# A nanobody on the helical surface of ZapA

The starting design is a nanobody that rests all three CDRs on a mostly helical surface of the cell division protein ZapA, from a Bacillota bacterium. The structures and every effect on binding come from a prediction model, not from measurement.

Target sequence: MGEDRNKVNVRIFGEEYTLKGRANPEYIKEIAHYVDAIMQEIKERNPKLASTQVAVLAAVNIADLYFTSRWNEKGWAAREKGDDKPEGGEE

Starting design: EVQLVESGGGLVQAGGSLGLSCSASGLRVSVSTTGWYRQAPGKQREFVARINGLGSTDYADTVKGRFTISRDNAKNTVYLQMNSLKPEDTAVYYCSSRLLFFPEYWGQGTLVTVSS

Numbering is sequential along each chain, with no antibody scheme. In CDR1, R28 forms salt bridges with target E41 and E44, while V31 nestles among target Y34, A37, I38 and E41. In CDR2, N52 and L54 lean on target L65. CDR3 spreads L99, L100, F101 and F102 over a largely nonpolar patch including target I38, I42, L57 and V60, with target R45 meeting several binder side chains.

## The CDR3 patch and the loops beside it

The R50->Y, F101->V mutant has lower predicted affinity than the starting design, which remains the incumbent. In a shifted pose, binder Y50 and F47 find target W76. However, F101 lies against target L57 and V60, whereas valine only grazes L57, so the lost nonpolar cover may outweigh the gain.

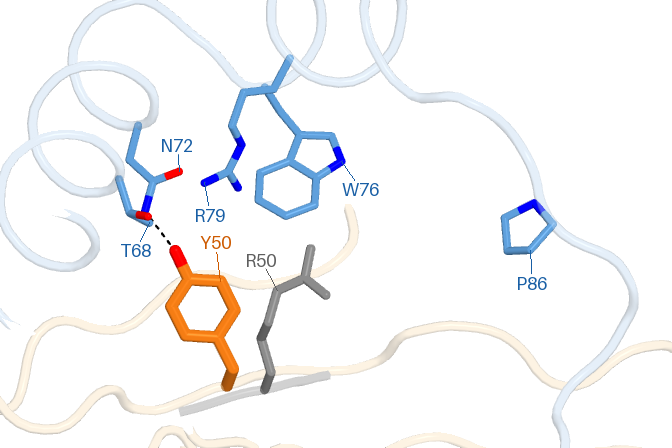
R50->Y, with the old side chain gray, the new one orange, and target residues including N72, W76 and R79 blue. Dashes in these pictures mark polar contacts in a single prediction; the discussion ignores those that don't recur across predictions.

Giving the binder L27->P improves predicted binding, and this mutant becomes the incumbent. Either residue only brushes target E41 and R45, so proline may act by restricting the loop's shape. As the pose moves, binder S97 replaces S32 in hydrogen bonding to target R45, the binder's G53 backbone bonds to target Y34, and binder R50 pairs with target D84.

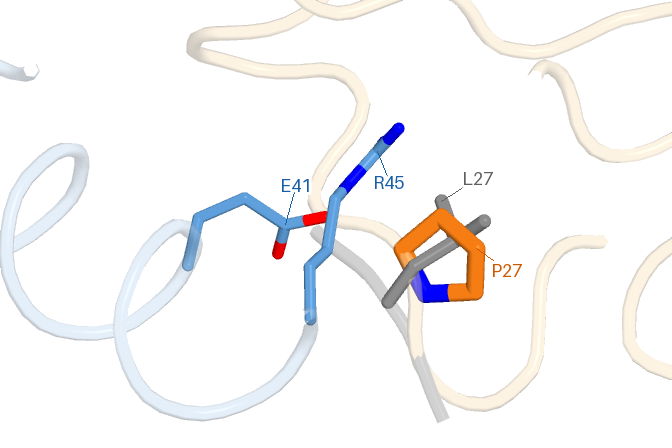
L27->P beside target E41 and R45.

Introducing R98->K and L99->V raises predicted affinity, and both carry forward. Binder position 98 stays marginal, while V99 keeps target R45 but gives up leucine's contacts with I38, I42 and N61. The binder resettles, losing R50's salt bridge and adding hydrogen bonds from R28 to target Q40 and from the S97 backbone to target R45. The new seating may explain the gain, though neither substitution is tested alone.

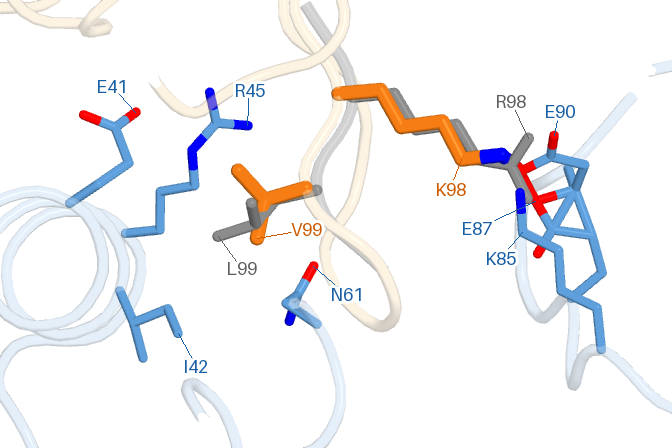
L99->V and R98->K with target residues including I42, R45 and N61.

For L54->W with K98->G, modelled affinity is far lower, and the incumbent stays. No reliable pose emerges, so there are no new contacts to read. Tryptophan might crowd the spot where leucine meets target L65, or glycine might loosen CDR3.

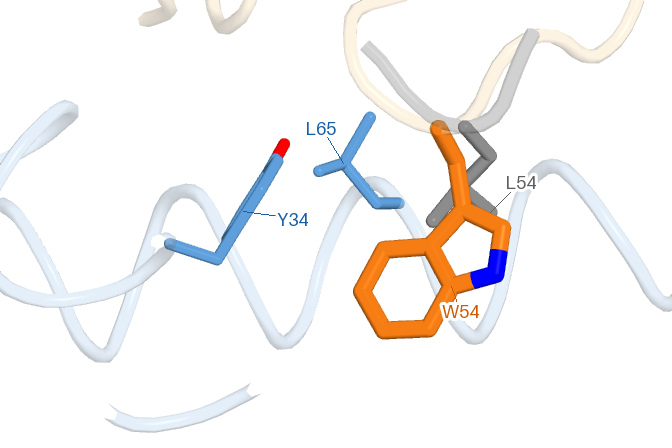
L54->W with target Y34 and L65.

Taking on S32->W and F101->W brings a large predicted loss, so both are dropped. Binder W32 reaches target E41, and position 101 trades target V60 for L57. The binder shifts and loses backbone hydrogen bonds from R28, G53 and S97, suggesting that the added bulk unseats all three loops.

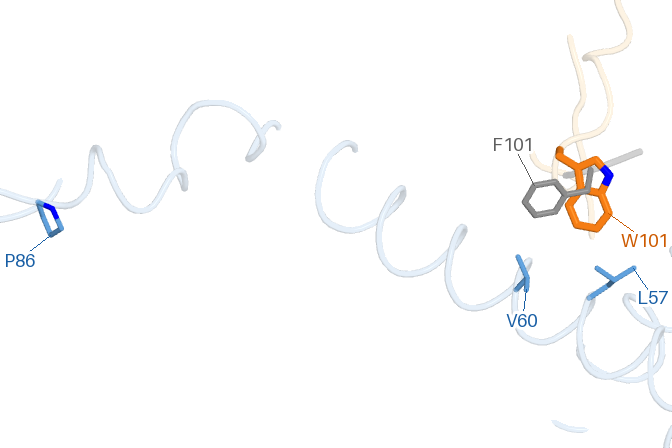
F101->W with target L57, V60 and P86.

## CDR1 along the acidic edge

Introducing G26->K leaves expected affinity about the same, and the incumbent keeps glycine. Lysine could in principle pair with target E41 or E44 but, like glycine, hardly reaches them. The binder's hydrogen bonds to target Q40 and Y34 disappear without evident cost.

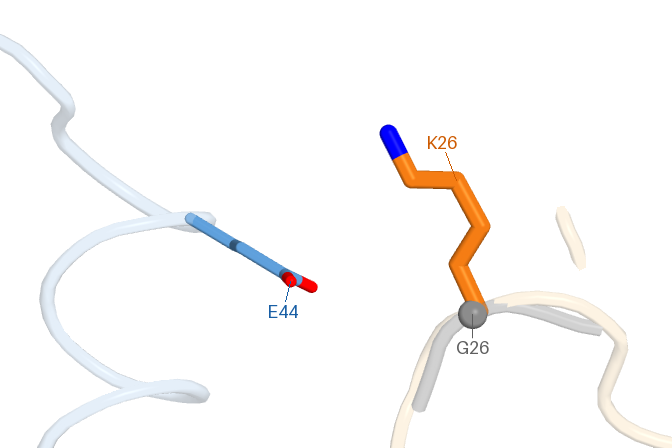
G26->K near target E44.

The R28->I, L100->F mutant falls far below the incumbent in predicted affinity. Binder F100 retains the backbone hydrogen bond to target N61 and adds contact with V60. Binder I28 still touches target A37 and E41, but arginine's salt bridges and hydrogen bonds are gone. Leaving the target's glutamates without that positive partner is the likelier cause, although the pair cannot be separated.

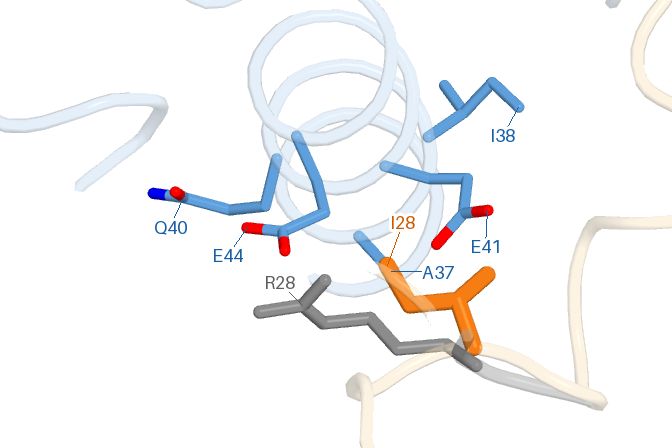
R28->I with target residues including Q40, E41 and E44.

Were the binder to take on G26->Y and D58->W, the computed result would be weaker binding, so neither is kept. Both add contacts: Y26 hydrogen bonds to target E41, and W58 meets target T68. Yet the pose moves and the binder's G53 and S97 lose their backbone bonds, so the new contacts may come at the expense of the existing fit.

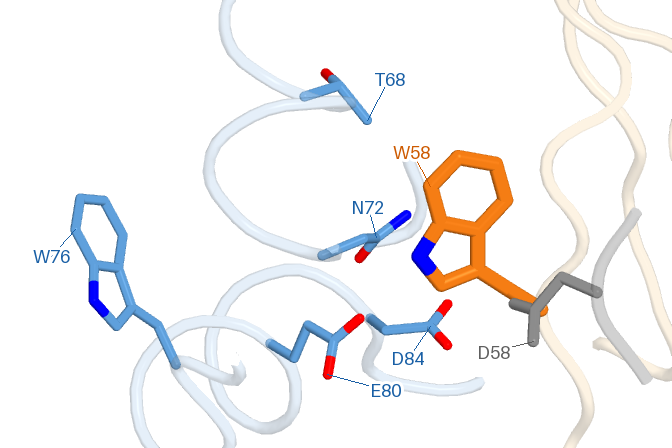
D58->W with target residues including T68, N72 and W76.

## Around target Y34 and L65

Introducing L54->V preserves predicted affinity without displacing the incumbent. Valine keeps leucine's contact with target L65 and, in an adjusted pose, also meets Y34. A smaller nonpolar side chain seems sufficient here.

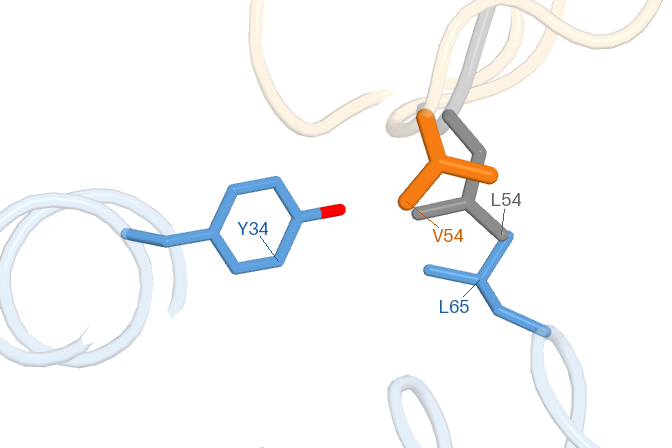
L54->V beside target Y34 and L65.

With V31->Y and L100->H, modelled affinity is far below the incumbent's. The binder cannot be placed with confidence, so any explanation is tentative. Tyrosine may be too large for valine's niche against the target helix, or histidine may be a poor replacement for leucine beside target N61 and D64.

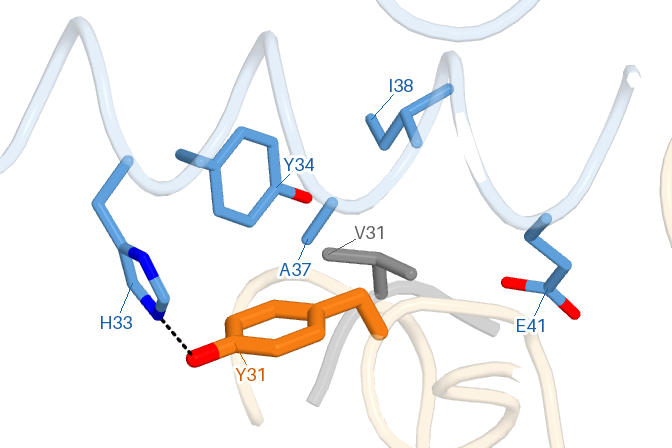
V31->Y with target residues including Y34, A37, I38 and E41.

Giving the binder G53->P and F102->V improves predicted binding, making a new incumbent. Proline, which has no backbone NH, exchanges glycine's hydrogen bond to target Y34 for ring contacts with Y34 and L65. V102 keeps target R45 but releases I42, L49 and L57. Meanwhile, binder V99, L100 and F101 gain packing against target I38, N61 and L57, respectively. Proline may fill a gap, and trimming position 102 may let its neighbours settle, but their shares are unknown.

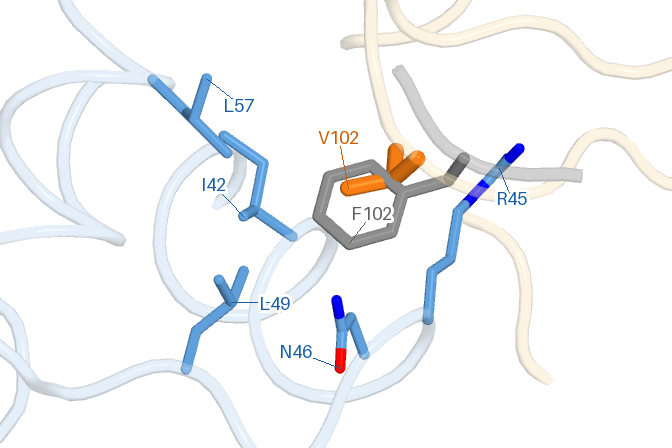
F102->V with target residues including I42, R45, L49 and L57.

## Target R45 and the interface rim

Introducing D58->G and K98->R keeps expected affinity level, so the incumbent is unchanged. Binder K98, by now paired with target D83, gives way to an arginine paired with target E90, while binder G58 only skims target D84. One salt bridge apparently stands in for another.

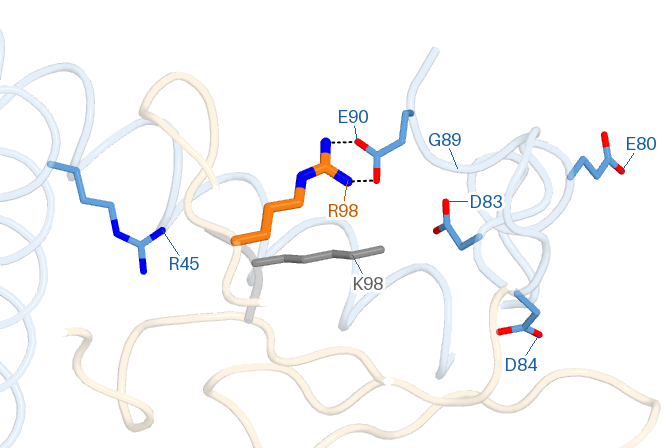
K98->R with target residues including R45, D83 and E90.

The P103->T, E104->Y mutant has far lower predicted affinity and is discarded. In the incumbent, P103 lies against target R45 and hydrogen bonds to it through the backbone, while E104 is peripheral. The mutant has no dependable pose. Losing proline's constraint on CDR3 is a plausible cause, but the tyrosine could also contribute.

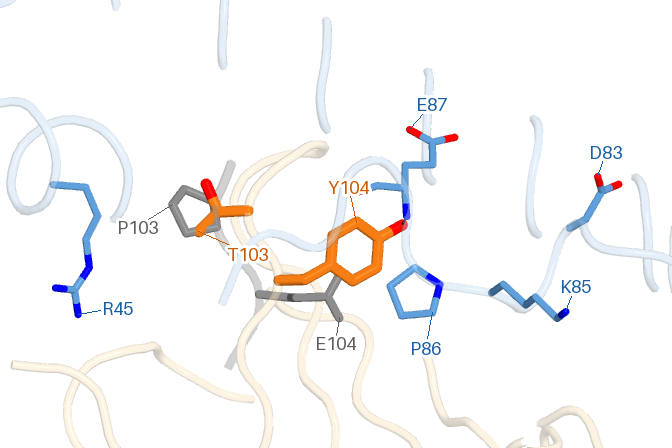
E104->Y and P103->T with target residues including R45, D83 and K85.

Were the binder to take on V99->T, it would suffer a large predicted loss, so valine stays. Threonine holds on to target R45 but loses I38 as the pose shifts. It is about valine's size, with a hydroxyl replacing a methyl, and both leucine and valine are tolerated here. That points to polarity: a hydroxyl is costly to pull out of water beside a nonpolar surface.

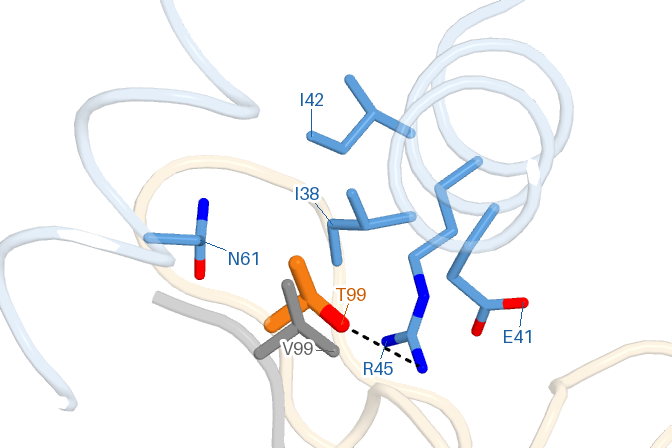
V99->T with target residues including I38, I42 and R45.

Introducing G26->L and L54->T leaves modelled affinity similar, and neither carries forward. Binder L26 scarcely meets target E41, and T54 maintains the contact with target L65. Threonine is accommodated at this position, perhaps because its hydroxyl can stay in water.

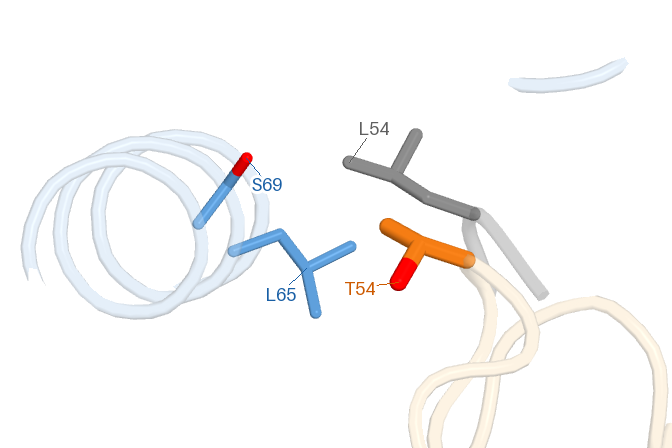
L54->T with target L65 and S69.

For G26->N with P53->A, predicted affinity is similar, and the incumbent stands. Binder N26 stays on the fringe of target E41, while alanine reproduces proline's contacts with target Y34 and L65. A small nonpolar side chain therefore seems enough at 53, even without the ring.

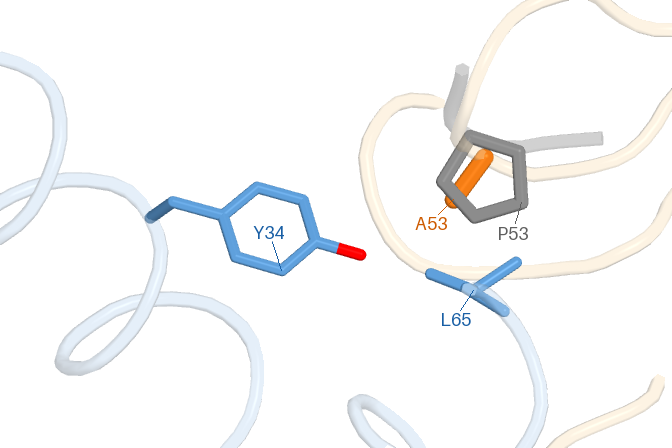
P53->A beside target Y34 and L65.

Taking on N52->I and P103->E causes a large loss of computed binding, and both are dropped. Binder position 52 still touches target L65. E103 contacts target R45 but also brings its negative charge close to target E41, and in the shifted pose binder S97 loses its hydrogen bonds to R45. Repulsion and the loss of proline's rigidity are plausible causes, though isoleucine cannot be ruled out.

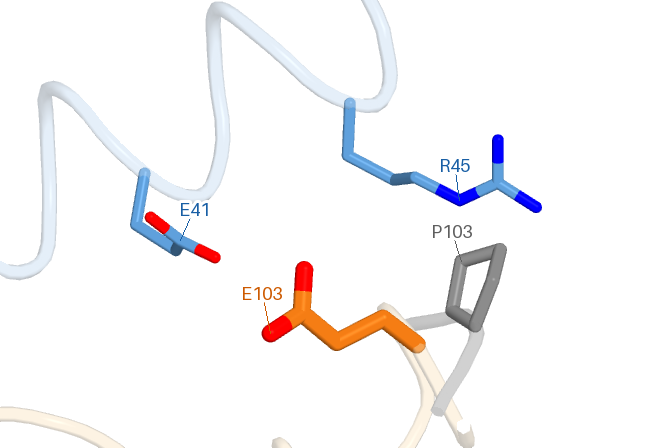
P103->E with target E41 and R45.

## The whole interface

The best design overall carries L27->P, G53->P, R98->K, L99->V and F102->V. It is predicted to bind far better than the start, with a confidently modelled interface.

Final design: EVQLVESGGGLVQAGGSLGLSCSASGPRVSVSTTGWYRQAPGKQREFVARINPLGSTDYADTVKGRFTISRDNAKNTVYLQMNSLKPEDTAVYYCSSKVLFVPEYWGQGTLVTVSS

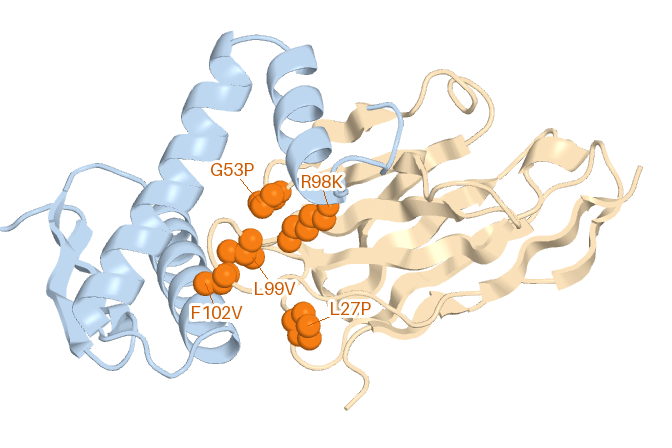
The final complex, with the target pale blue, the binder pale orange and side chains that differ from the start as orange spheres.

The predictions favor a binder with arginine at 28 facing target E41 and E44, and compact nonpolar side chains at 31 and 99 beside target I38. They favor proline at 27, and proline or alanine at 53 against target Y34 and L65. In CDR3, the preferred arrangement has L100 on target N61, F101 across target L57 and V60, and S97, V99, V102, P103 and Y105 gathered around target R45. Several of these preferences rest on paired substitutions, so they are less certain than those at 27 and 99.

There is latitude at binder position 26, at 54 among leucine, valine and threonine, and at 98 between lysine and arginine. The clearest thing to avoid is a polar side chain at 99. The predictions also caution against removing R28 or P103, placing an acid near target E41, and adding large aromatics, since every mutant that introduces one fares worse, even when it makes new contacts.